Researcher: The target is the molybdopterin synthase sulfur carrier subunit from Alphaproteobacteria.

Target sequence: MADILYFGRLSDVTGKDSEKLDIPAAITDTAALRRWLDEEKSADGAFLDKSVRLAINNEIVVDPHPVSRSDEIAFMPPVGGG

Starting minibinder: MSPSERERQRLALKQLGFDLGLLSEELGLKISFTFEAVAAAPEAAGRARRILDRIVRDRGSLSREELSRMVREAVEIIIEGARAAQ

Predicted starting complex, target first:
């Protein structure tokens, strides 16, 4: 299972600071992950916003970036832009 | 410290490291530290967080050079704190 961390306003969108999710095998990169997670959480585009950055296992990345089903994945809205 | 307090602290320390990383990227700085360093010295992390809060509050009135110095200062505080914790 993946560990998903929700920073800033995303914790309000999901109602959680973090969770473990079983990401479908077809989701193999951050762009696909954003689309799937946005729909899964009924987030109305909050995860699709390109100002929200991602880190995979503590490494800040650029879309698209590979993901695996055991990664820790952080979604980070802009600094101070809550 | 309770398990939920430890988790909140862990997430706060990750947010600090990510915020420093993103600001460094925006400012074109070469910054090298680990999340282990951030976690090793929570008091230093608190001081670094206060610097970042000042950046967020004041960035409209600060030059790029001033912002860069403040980010470097925050990183040095973390590195020095981690060293002292060893």

Modeller: All structures and binding effects here are computed predictions, not measurements.

Researcher: The first step is F18R/D19T/F35K. What happens?

Modeller: The modelled interface deteriorates sharply, and no reliable pose emerges. In the starting binder, Phe18 on helix 1 lies against the target's Phe7, Ala55, Asn58, Ala74 and Met76, Asp19 meets target Val79, and Phe35 on helix 2 meets target Asn58. A charged arginine probably suits that largely nonpolar patch poorly, though the three replacements share the result.

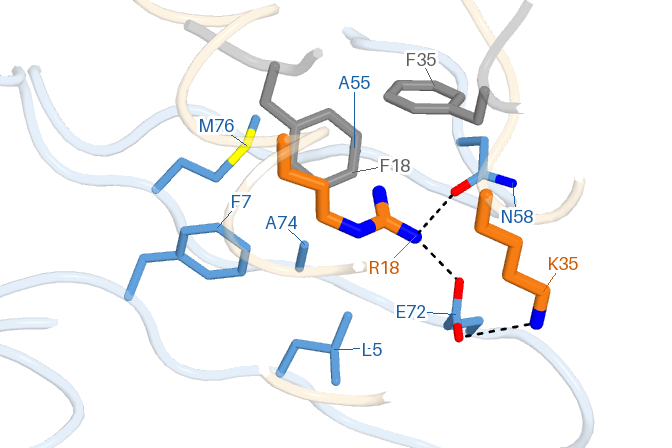
F18R and F35K near target Phe7, Asn58 and Met76, with old side chains gray, new ones orange and target residues blue. These views use one predicted model apiece and draw its polar contacts as dashes; the discussion ignores those that don't recur across predictions.

Researcher: What about L22F, further along helix 1?

Modeller: It is predicted to bind much worse than the start. Leu22 fits against the target's Arg53, Ile60 and Met76. Phenylalanine keeps Arg53 and Ile60 but misses Met76, and binder Val56 loses target Gly80. The rigid ring may fit here less readily than leucine's branched chain.

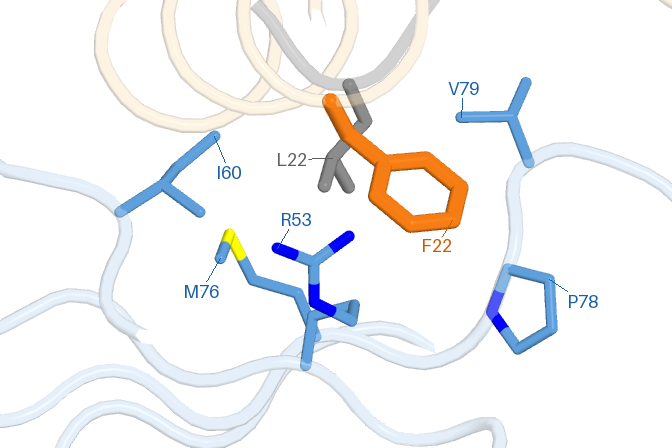
L22F with target Arg53, Ile60 and Met76.

Researcher: And E7D, early in the same helix?

Modeller: The modelled interface is essentially unchanged, so the start remains the running best. Binder Glu7 only grazes target Ser18, and the shorter aspartate has no lasting partner. There seems to be little to lose.

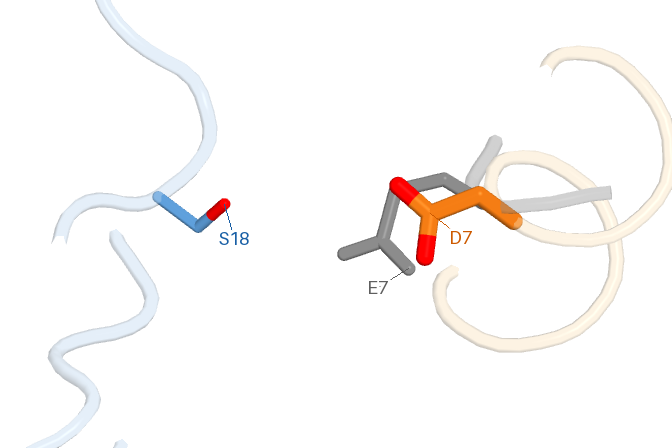
E7D beside target Ser18.

Researcher: How does F18Y/S24I/L67M fare?

Modeller: It is predicted to bind better and becomes the running best. Binder Tyr18 keeps the phenylalanine's contacts, reaches target Ile60 and forms a hydrogen bond to target Asn58. A ring with a polar tip plausibly suits a nonpolar patch bordered by an amide. Binder positions 24, on helix 1, and 67, on helix 4, have no persistent target contact before or after, but I can't assign the gain to tyrosine alone.

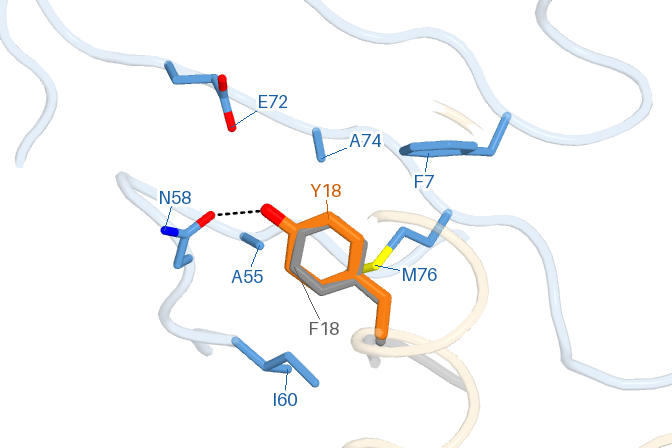
F18Y among target Phe7, Ala55, Asn58, Ile60, Ala74 and Met76.

Researcher: Next is D53E, on helix 3.

Modeller: Predicted binding stays level, and the replacement is not kept. Neither acid makes steady contact with the target, so a longer side chain with the same charge probably matters little.

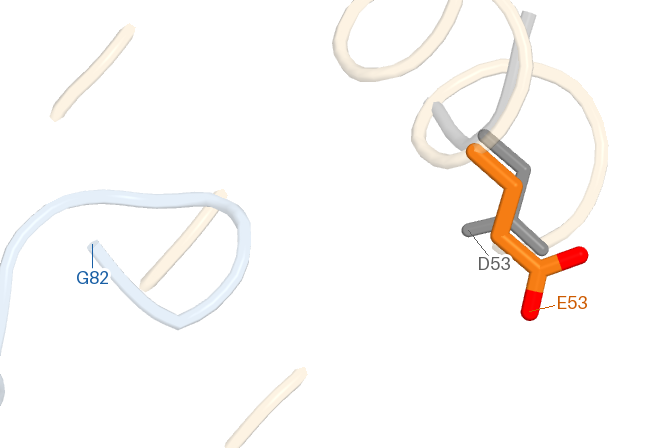
D53E with target Gly82.

Researcher: What does F35W do?

Modeller: The modelled interface improves, and Trp35 joins the running best. Both rings rest on target Asn58. The broader indole may cover that loop residue more fully, although it finds no new partner.

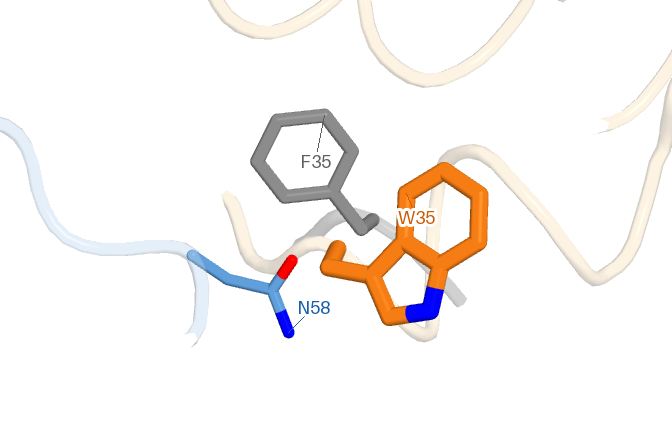
F35W beside target Asn58.

Researcher: And G17F, on helix 1?

Modeller: This design is predicted to bind better, so Phe17 is carried forward too. Binder Gly17 has no steady target contact, whereas the ring reaches target Asn58, which binder Tyr18 and Trp35 also touch. The added packing is a likely reason, and replacing glycine may also steady the helix.

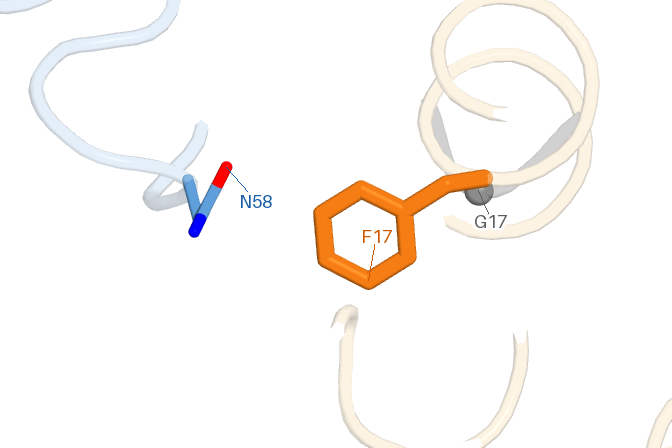
G17F beside target Asn58.

Researcher: What comes of R10P/L11S/Y18K?

Modeller: Predicted binding is far worse, with no dependable placement of the binder. In the running best, Arg10 forms a salt bridge with target Glu72, Leu11 lies on target Leu5 and Asp17, and Tyr18 covers the nonpolar patch. Proline can disrupt a helix, serine offers little packing surface, and lysine brings charge to the patch. Any of these could contribute.

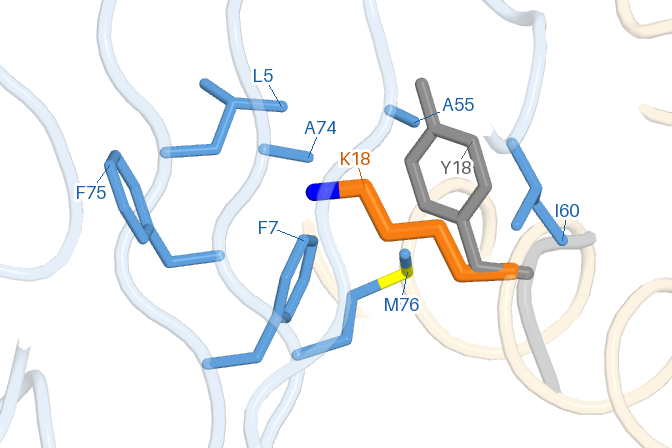
Y18K, laid onto the earlier design's pose, with target Phe7, Ala55, Ile60, Ala74 and Met76.

Researcher: How about Q15N/W35Y/V56L?

Modeller: The modelled interface holds about even, and the running best stays. Binder Asn15 meets target Phe7 as glutamine does, and Tyr35 keeps an aromatic ring on target Asn58. On helix 3, Val56 only brushes target Val79 and Gly80, while leucine settles against Val79. Binder Glu7 also gains a hydrogen bond to target Ser18, and binder Arg10 a salt bridge to target Asp3. Either these additions matter little or small losses offset them.

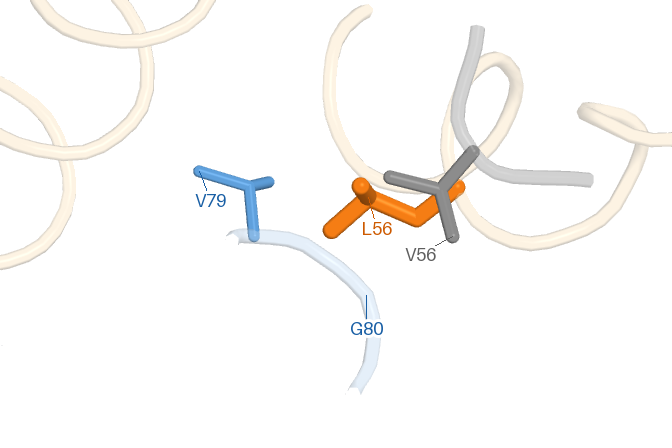
V56L near target Val79 and Gly80.

Researcher: The next step is L11Y/F17T/L22F.

Modeller: That one is predicted to bind worse and is set aside. Binder Tyr11 leaves target Leu5, keeps Asp17, packs against Tyr6 and Phe7, and hydrogen-bonds to the Tyr6 backbone. Binder Arg10 gains target Asp3, but Thr17 gives up the ring's contact with target Asn58, a plausible cost. Binder Phe22 retains all of leucine's partners this time, including Met76, so losing that contact is not an inevitable effect of the ring.

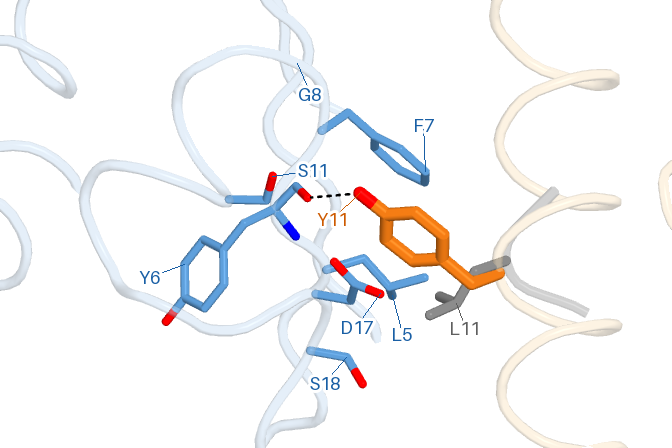
L11Y with target Leu5, Tyr6, Phe7 and Asp17.

Researcher: What about V56M by itself?

Modeller: Predicted binding hardly moves, so valine stays. Methionine turns a glancing touch into packing on target Val79, and binder Arg10 again pairs with target Asp3. Extra contact with this loop appears to bring little.

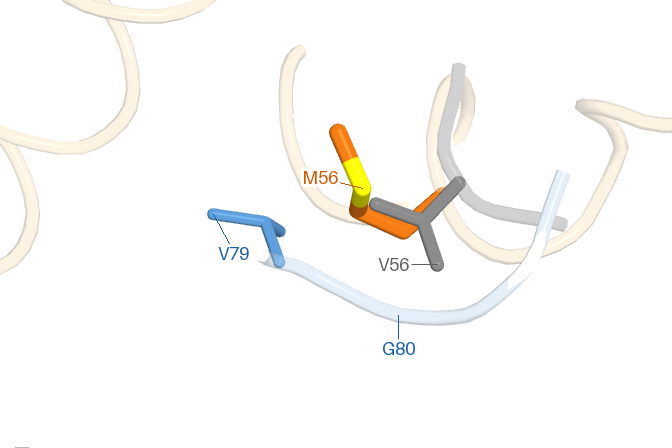
V56M near target Val79 and Gly80.

Researcher: And Q15Y/V56L/M67L?

Modeller: The modelled interface deteriorates greatly. Binder Tyr15 keeps glutamine's contact with target Phe7 and adds a hydrogen bond to the target's Tyr6 backbone. Leu56 meets target Val79, and position 67 still has no steady partner. Elsewhere, binder Lys14 packs on target Glu72, and binder Tyr18 and Arg59 bond to the target backbone at Asn58 and Val79, respectively. However, Tyr18 loses target Ile60. The bulky Tyr15 might shift the helix, but the contacts don't explain so large a drop.

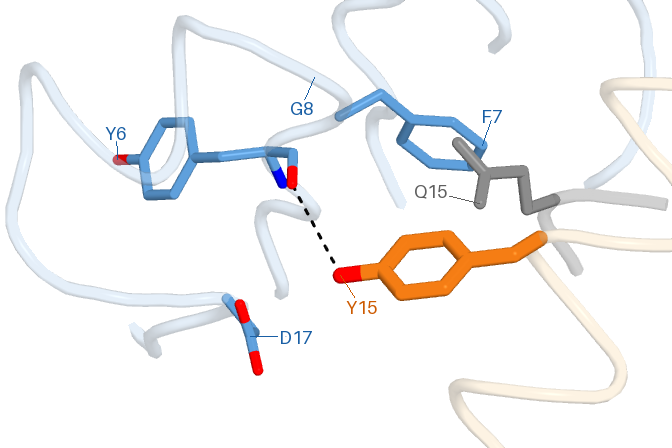
Q15Y with target Tyr6, Phe7, Gly8 and Asp17.

Researcher: Where does R10K/L22V/V56A land?

Modeller: It is predicted to bind much worse than the running best. Binder Lys10 preserves the salt bridge to target Glu72. Val22, however, loses target Met76 and only skims Arg53 and Ile60, while Ala56 has no lasting contact. Binder Tyr18 also loses target Ile60, and Asp19 loses target Val79. Valine may be too short to fill leucine's place, though this step doesn't isolate it.

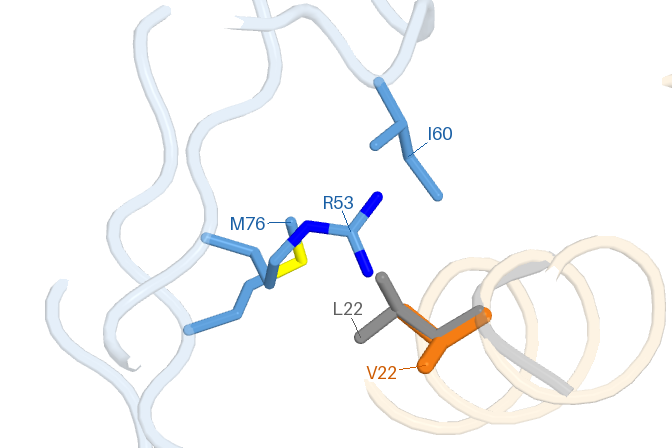
L22V with target Arg53, Ile60 and Met76.

Researcher: What is the effect of W35E?

Modeller: The modelled interface deteriorates, so tryptophan stays. Glutamate still touches target Asn58, but offers a narrow, charged side chain in place of a flat ring. Together with the phenylalanine and tyrosine variants, this suggests that broad aromatic cover matters more than contact alone.

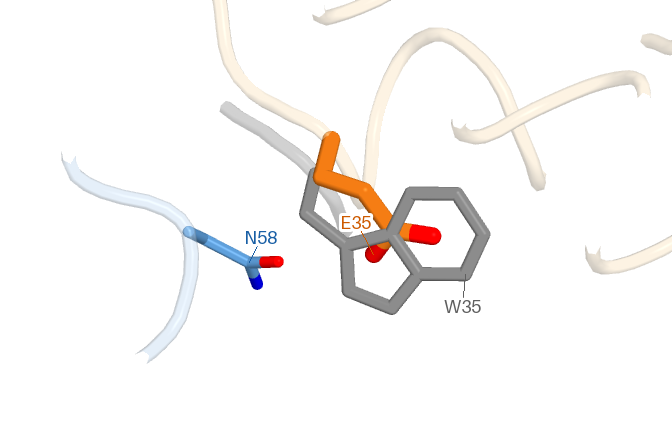
W35E beside target Asn58.

Researcher: How does E7S/Y18F/D19N compare?

Modeller: It is predicted to bind about as well, and the running best is retained. Binder Ser7 drops the faint touch on target Ser18, and Asn19 meets target Val79 just as aspartate does. Binder Phe18 keeps most of the patch but loses target Ile60 and the hydrogen bond to Asn58. The tyrosine hydroxyl therefore looks dispensable in this combination.

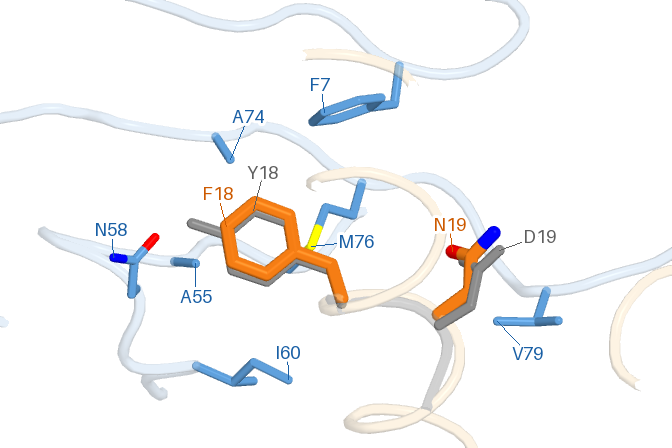
Y18F and D19N with target Phe7, Asn58, Ile60, Met76 and Val79.

Researcher: And E7D/Q15K/Y18W?

Modeller: Here the modelled interface deteriorates heavily. Binder Asp7 loses the light touch on target Ser18, a replacement that is neutral alone in the starting design. Lys15 still meets target Phe7. Trp18 keeps tyrosine's packing partners without its hydrogen bond, and binder Trp35 loses target Asn58. Since phenylalanine manages without that bond, crowding by the indole or the new charge at position 15 seems a likelier cause.

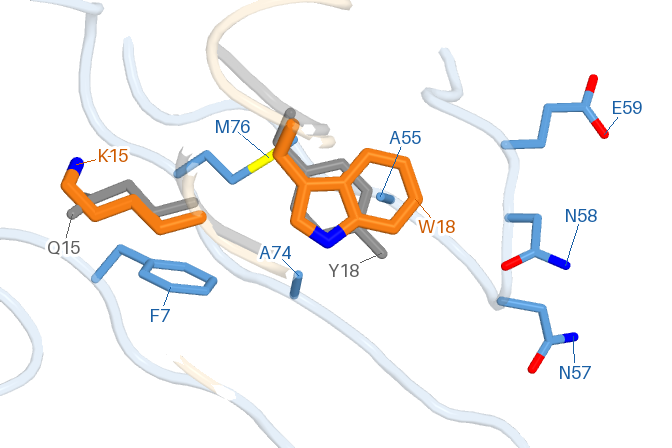
Y18W and Q15K with target Phe7, Ala55, Asn58, Ala74 and Met76.

Researcher: Which design comes out best overall?

Modeller: The one carrying G17F/F18Y/S24I/F35W/L67M. It is predicted to bind far better than the start, with a confidently modelled interface.

Its sequence is: MSPSERERQRLALKQLFYDLGLLIEELGLKISFTWEAVAAAPEAAGRARRILDRIVRDRGSLSREEMSRMVREAVEIIIEGARAAQ

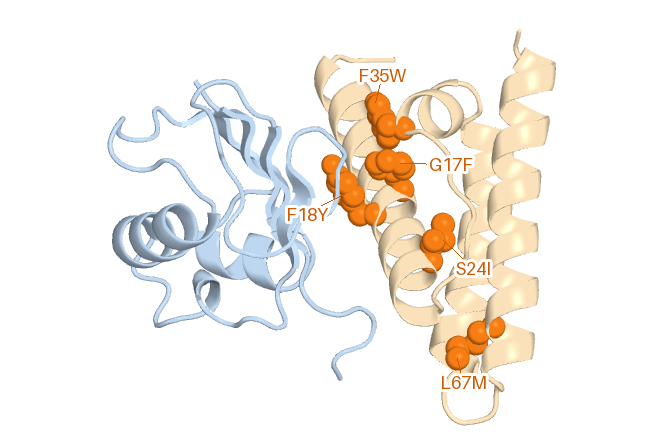
The whole final complex, with the target pale blue, the binder pale orange and side chains that differ from the start as orange spheres.

Researcher: So what does this target want from a binder?

Modeller: The predictions favor a helix lying across the target's strands, with tyrosine or phenylalanine at binder position 18 on the patch around Phe7, Ala55, Ala74 and Met76. They favor leucine at 22, against target Arg53, Ile60 and Met76, and aromatic cover for target Asn58 from phenylalanine at 17 and tryptophan at 35. Those last two are the gains traceable to single replacements.

Around this core, the best design keeps Leu11 on target Leu5 and Asp17, Gln15 on Phe7 and Asp19 on Val79. Binder Arg10 and Lys14 pair with target Glu72, Lys14 also hydrogen-bonds to Asn58, and binder Glu25 pairs with target Arg53. These contacts are not tested individually. Binder positions 7, 53 and 56 tolerate modest changes without predicted benefit.

The predictions argue against phenylalanine at 22 and glutamate at 35. On weaker evidence from combined replacements, they also disfavor positive charge or tryptophan at 18, valine at 22, tyrosine or lysine at 15, and proline within the binding helix.